Charged and oily groups make opposite demands on a binder: a carboxylate is costly to pull out of water, while a hydrocarbon side chain gains from being covered. This site on a PepSY domain-containing protein from Pseudomonadota puts both side by side, along a glutamate-rich strand and the neighboring helices and loop. The binder is a nanobody, numbered sequentially along its chain. All structures and outcomes here are computer predictions, and none has been measured.

The target sequence is MAGDDIGHQEARRLVQEGRILPLAAILDGVGQKVPGEVLEVELEFDDGTYVYELKILGRNGRVQEVEVDAPSGTILKIEDDD

The starting nanobody is QVQLVESGGGSVQAGGSLRLSCAASGSISDNYAVAWFRQAPGKGREGVAVIGLASIYADAVKGRFTISQDNAKNTLYLQMNSLKPEDTAMYYCAAGDLGKRLTISLRAEEYDYWGQGTQVTVSS

Structure prediction before any mutation:
């Protein structure tokens, strides 16, 4: 829906305006709790807030999906993305 | 239809730098992620860097390579510093509508359009 109309330029603007944290800050915080190589990043608008969704390849070869509240950097969910 | 042409490859000594360019003909909209991939002999094609809502990098190149884009010129760049022999590979530019705006990925199967590649050779 509405999130599908937001381009990459608008996402960068949200960061500049301080409405969401830059991806670098998100990755730094997530990396301490979910180590691995970031394979994918998606920014969504969900239930009135922006959410970063990350797919991270761990050292054991398993991919985990991590959802992060974009304004705060709070990890909302971590699950295996089998 | 998008067509991608890489340039800027060559031979360089370890520790050196190269800047790769990817010229796109056709329309690369804000809905597309664009990326650099590389393939060394006998290996699979691996993601190097992608730019879209932000930039992400393979761990092997973080801090050494920088991806950038000039939308006005429809050109993608990869600045490669502190090159190592293990960076030797054919480098490919790729673009894809990942079916989802605001998505970026280092996975090759997510990309629809590919250039022919430019060779980078780093000697020790």

At the outset, the binder's third hypervariable loop, CDR3, runs along the target's strand, with binder L102, I104 and L106 making backbone hydrogen bonds to target L43, V41 and L39, respectively. CDR1 and CDR2 reach the target's helical residues, including H8 and R12.

The first design makes R101K in CDR3, where the arginine only brushes the target's D5, I6, G7 and H8. Predicted binding is weaker, and the starting design stays. The model cannot place the variant reliably, and the arginine's faint contacts do not explain why a swap that keeps the charge should hurt.

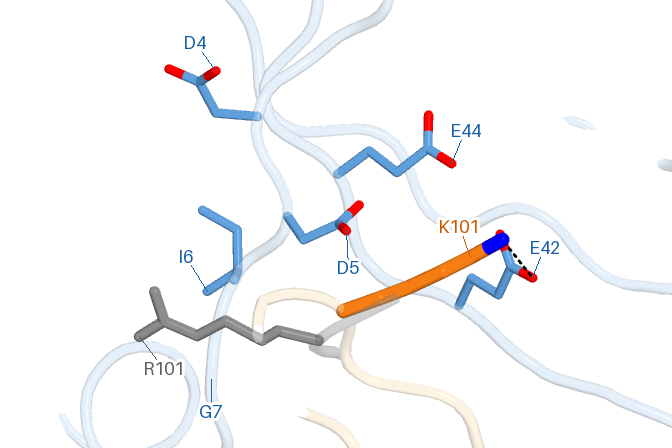
R101K near the target's D5, I6, G7 and E42, with the old side chain in gray, the new one in orange and target residues in blue. Dashes in these pictures mark polar contacts in a single prediction; some don't hold up in repeat predictions, and the text doesn't count them.

The second design combines T103S and I104P in CDR3. T103 grazes target E40, V41 and E42, while I104 packs against V41 and shares a backbone hydrogen bond with it. The pair weakens predicted binding and is dropped. No dependable pose emerges. Proline lacks a backbone NH and could disrupt strand pairing, although the serine may also contribute.

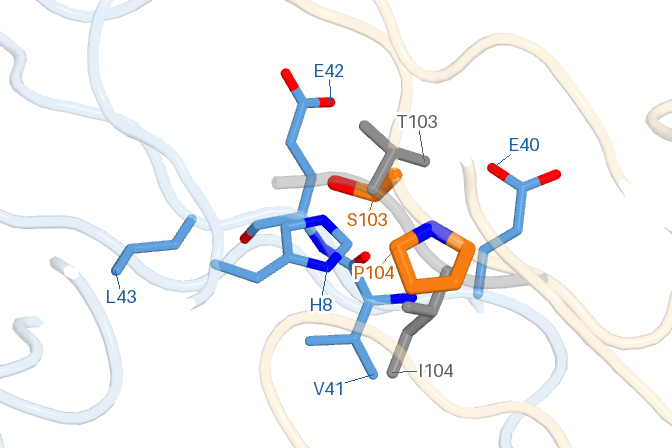
T103S and I104P, laid onto the earlier design's pose, beside target E40, V41 and E42.

Next, I104L replaces that same isoleucine, the partner of target V41, with its isomer. Predicted binding is stronger, making this the best design so far. Leucine keeps the backbone bond but no longer packs on V41. Instead, binder I56 settles against target V38 and V41, and R101 forms a salt bridge with target E42, while L102 loses its packing on target I6. Moving the side chain's branch away from the backbone may let the neighbors fit better.

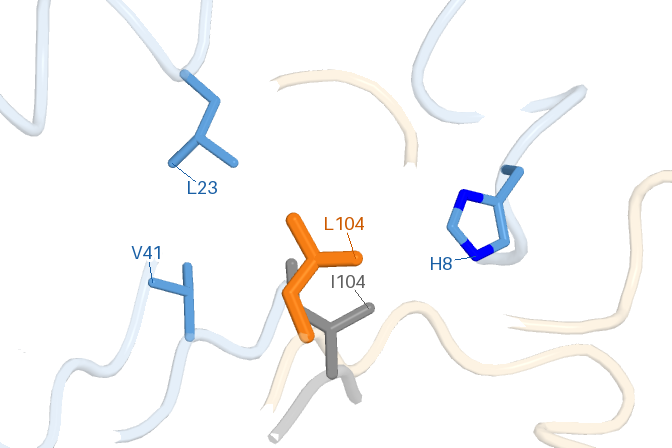
I104L among the target's H8, L23 and V41.

L104P then changes the leucine whose backbone bonds to target V41. The model predicts much weaker binding, so leucine stays. There is no trustworthy pose to inspect, but this time proline is the only change. Its ring removes a hydrogen bond donor and restricts the backbone, both likely handicaps in a paired strand.

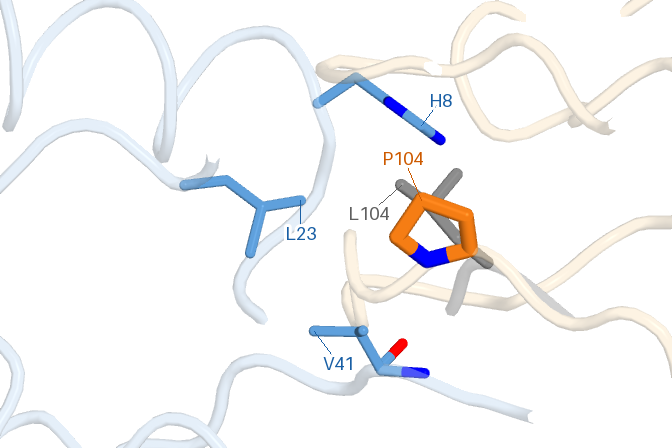
L104P, laid onto the earlier design's pose, with target H8, L23 and V41.

In CDR2, I56Y replaces the isoleucine resting on the target's V38 and V41. Predicted binding falls sharply, and the mutation is discarded. The variant finds no convincing position on the target. A large ring tipped with a hydroxyl may fit poorly where a compact hydrocarbon meets these valines.

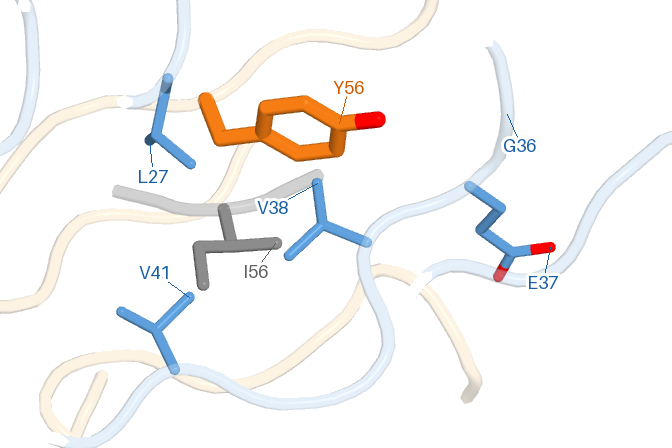
I56Y near the target's L27, V38 and V41.

E110D shortens a CDR3 glutamate that lies close to the like charge of target E40. Binding is predicted to be far weaker, and the best design so far is unchanged. The complex is too uncertain to read. Aspartate preserves the presumed repulsion, but that alone does not explain why it fares so much worse than glutamate.

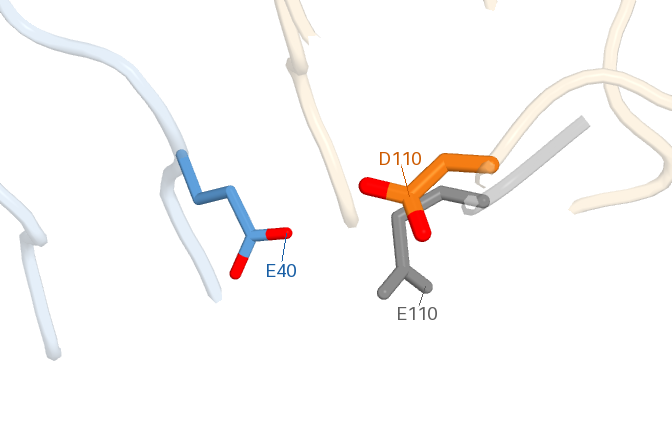
E110D beside the target's E40.

E110R reverses the charge of that same glutamate near target E40. Predicted binding strengthens, and the arginine is carried forward. It forms a salt bridge with E40, so the likely benefit is that an attraction replaces a repulsion. Like charges facing across an interface are worth checking in any design.

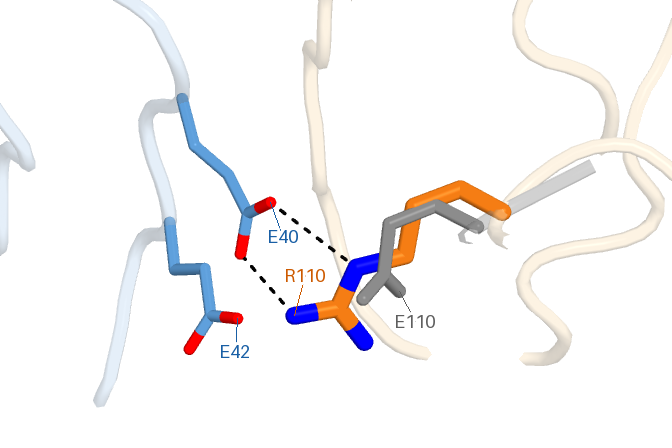
E110R with the target's E40 and E42.

The next design makes L104K. In the best design so far, this leucine packs on target L23 as well as bonding to the backbone of V41. The result is much weaker predicted binding, and leucine is retained. No reliable pose is available, but lysine would probably bring a charge into hydrophobic surroundings. Even on an acidic target, the value of a positive charge depends on its immediate neighbors.

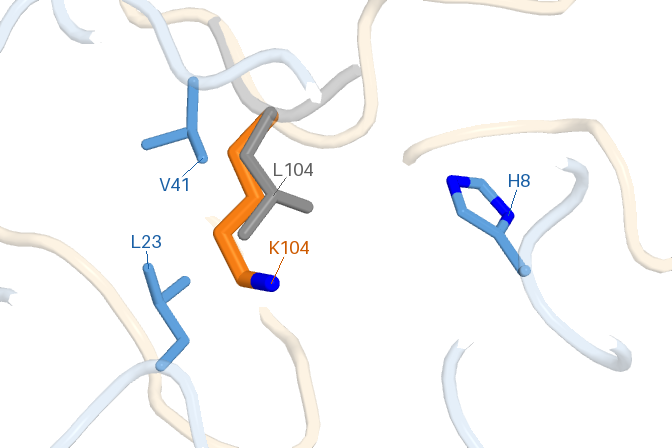
L104K among the target's H8, L23 and V41.

I56V and S105R come together. Binder I56 now lies against target L27 and V38, and S105 in CDR3 packs on target E40 and hydrogen-bonds to it. Predicted binding is far weaker, so neither is kept. The model offers no firm arrangement. Valine might cover the hydrophobic patch less well, or arginine might crowd a space suited to serine, and this design cannot separate the two.

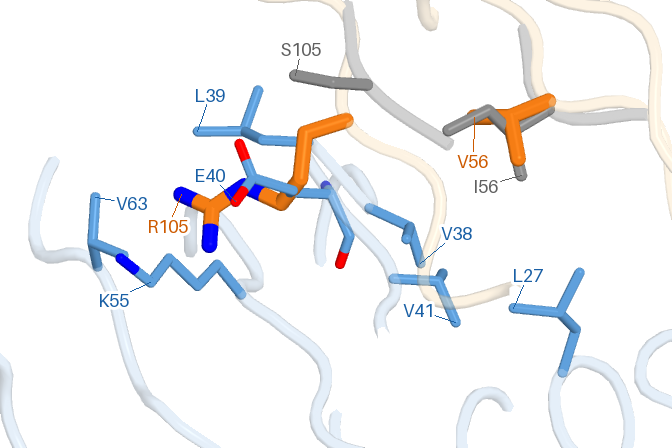
I56V and S105R, laid onto the earlier design's pose, near target L27, V38, E40 and K55.

Another pair, I56D and L104F, changes the binder's isoleucine on target L27 and V38 and its leucine by target L23 and V41. Together they greatly weaken predicted binding and are set aside. The pose is again uncertain. Aspartate would put a charge against hydrocarbon and phenylalanine may be too bulky, so either could be responsible.

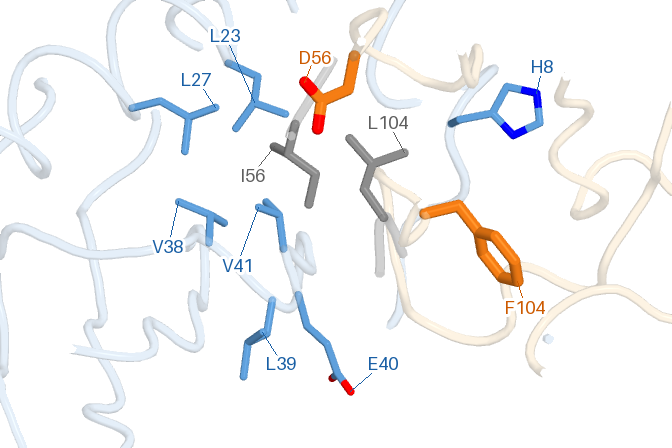
I56D and L104F with the target's L23, L27, V38 and V41.

G99T adds a side chain to a CDR3 glycine that has no consistent contact with the target. Predicted binding is stronger, and this becomes the best design so far. The threonine itself only skims target G7. Next door, however, binder L98 gains packing and a backbone hydrogen bond with target H8, and A54 in CDR2 reaches target A24. Replacing a flexible glycine may steady the loop in a shape that suits its neighbors.

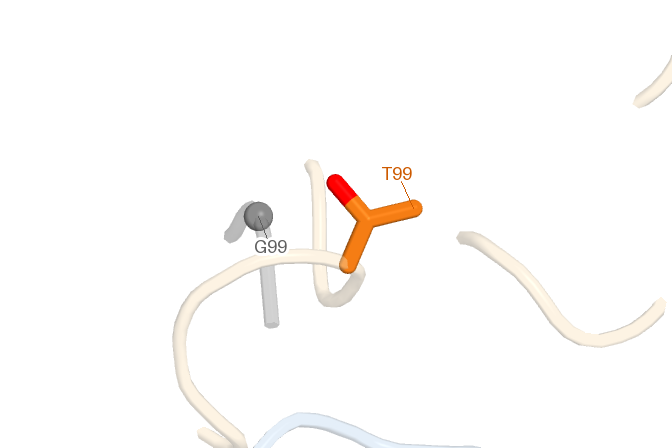
G99T, with the old binder laid onto the new pose and no target residue close enough to draw.

L98T alters that neighboring leucine, which packs on target H8 and bonds to its backbone. The prediction is for stronger binding, so the threonine stays. It preserves both interactions and adds a further hydrogen bond to H8, suggesting that a small polar side chain suits the histidine better. Elsewhere, binder L53, I56 and L102 gain packing on target R12, V41 and H8, respectively, while S105 loses a hydrogen bond to the backbone of target L39.

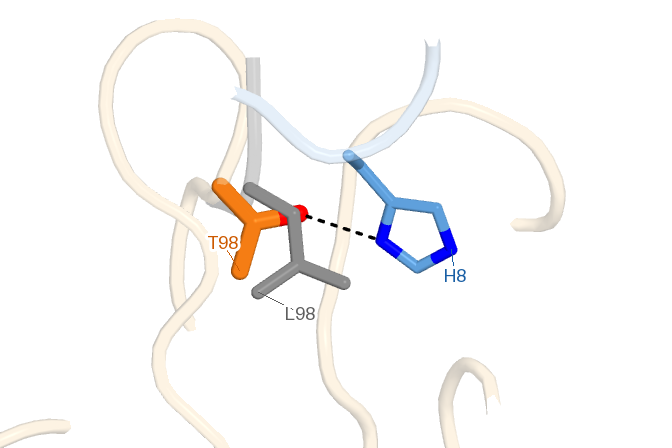
L98T beside the target's H8.

L102T makes the same exchange at a CDR3 leucine that packs on target H8 and pairs with the backbones of target I6 and L43. Predicted binding weakens, and the leucine is kept. Threonine retains the backbone bond to I6, adds hydrogen bonds to the backbones of I6 and G7, and packs on H8 and L43. The backbone bond to L43 disappears, however. The new polar contacts may not repay the loss of that strand pairing and of leucine's larger hydrophobic surface.

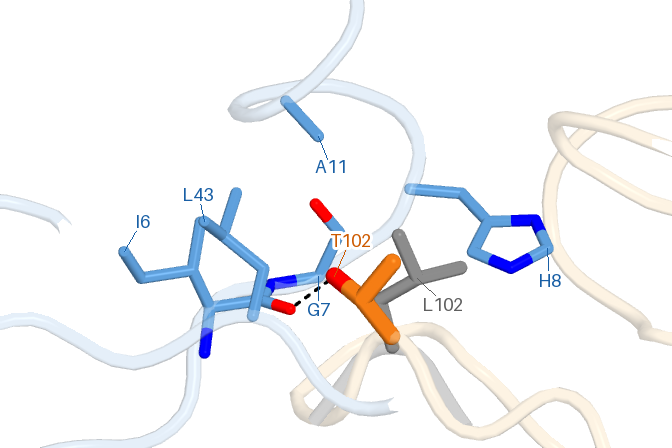
L102T among the target's I6, G7, H8 and L43.

G52A in CDR2 is then combined with R101K. The glycine lies at the fringe of target H8, and the arginine now packs on target D5 and forms a salt bridge with E42. Predicted binding is stronger, and both mutations enter the best design so far. Alanine remains only lightly in touch with H8, while lysine packs against and forms salt bridges with both D5 and E42. Linking those acids may help, but the alanine could also matter. R101K alone weakened predicted binding in the starting design, so its effect may depend on the residues around it.

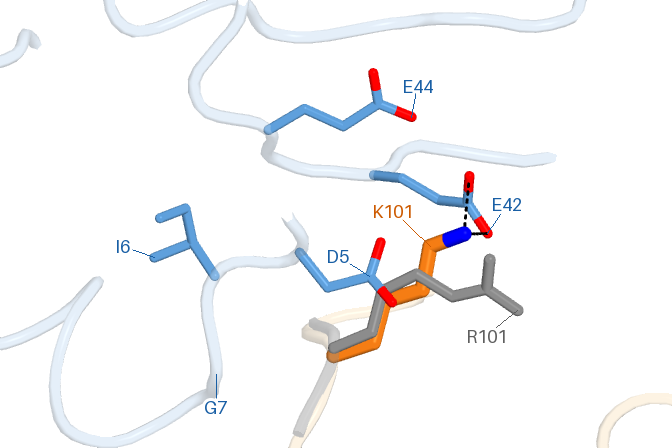
R101K near the target's D5, E42 and E44.

S29A in CDR1 is paired with the reversal K101R. The serine makes glancing contact with target H8 and R12, and the lysine links target D5 and E42. Predicted binding is essentially unchanged, so S29 and K101 remain. Alanine has no lasting contact, while arginine still packs on D5 and forms salt bridges with E42 and E44. Binder D30 also gains contacts with target H8 and Q9, and K100 a backbone bond with target G7. Either basic residue seems workable at position 101 here, though the accompanying mutation blurs the comparison.

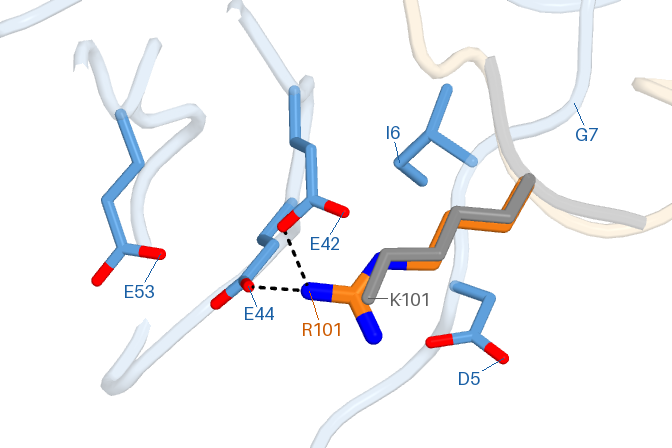
K101R near the target's D5, E42 and E44.

K100R and L104G change a CDR3 lysine that lightly touches target D5, I6 and G7, and the leucine that packs on target L23 and bonds to V41. Much weaker binding is predicted, and both are rejected. Arginine only grazes D5, and glycine keeps the backbone bond to V41 but loses the L23 packing. Binder T98 loses its hydrogen bonds to target H8 and K101 its salt bridge to D5, despite new contacts from binder A52, L53 and T103. Removing the leucine side chain plausibly unsettles the loop, but the arginine's share is unknown.

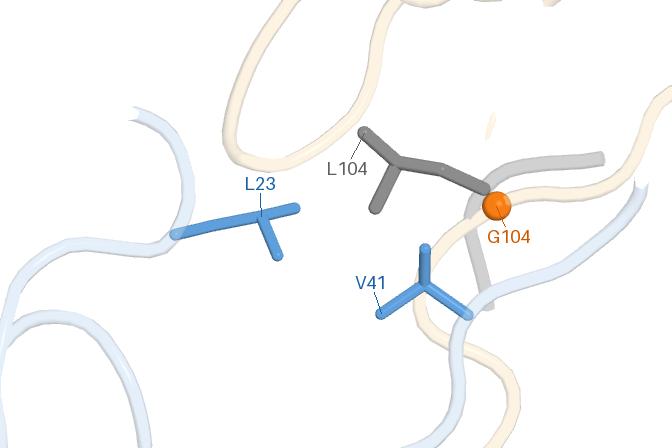
L104G beside the target's L23 and V41.

The best design overall is the one produced by G52A with R101K, which also carries L98T, G99T, I104L and E110R. Its predicted binding is far stronger than that of the start, and its interface is modelled with confidence.

Its sequence is QVQLVESGGGSVQAGGSLRLSCAASGSISDNYAVAWFRQAPGKGREGVAVIALASIYADAVKGRFTISQDNAKNTLYLQMNSLKPEDTAMYYCAAGDTTKKLTLSLRAERYDYWGQGTQVTVSS

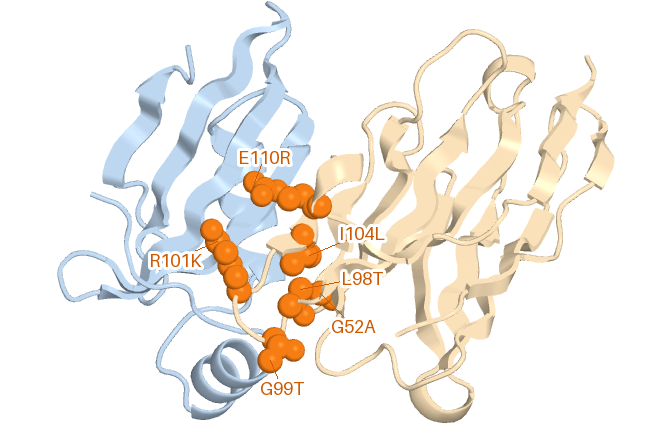
The final complex, with the target in pale blue, the binder in pale orange and side chains that differ from the start as orange spheres.

For this target, the predictions favor a CDR3 that pairs with the target's backbone through binder positions 98, 102, 104 and 106, reaching H8, I6, V41 and L39, respectively. They favor leucine at 102 and 104, and isoleucine at 56 over the target's V38 and V41. Threonine suits 98, where it hydrogen-bonds to target H8, and 99, where it may shape the loop. The target's acids are best met by arginine at binder 110 for E40 and a basic residue at 101 near D5 and E42. Binder T103 and S105 add hydrogen bonds to those glutamates, L53 and A54 cover the helices, and D30 forms a salt bridge with target R12, though none of these is tested alone.

The predictions argue against proline or lysine at binder 104, tyrosine at 56, threonine at 102 and an acid at 110. Glycine or phenylalanine at 104, valine or aspartate at 56 and arginine at 105 are also suspect, with less certainty because each comes with a second mutation. Overall, the model favors keeping the backbone pairing intact, covering the hydrophobic patch with aliphatic side chains, and placing positive charge where a target carboxylate can reach it.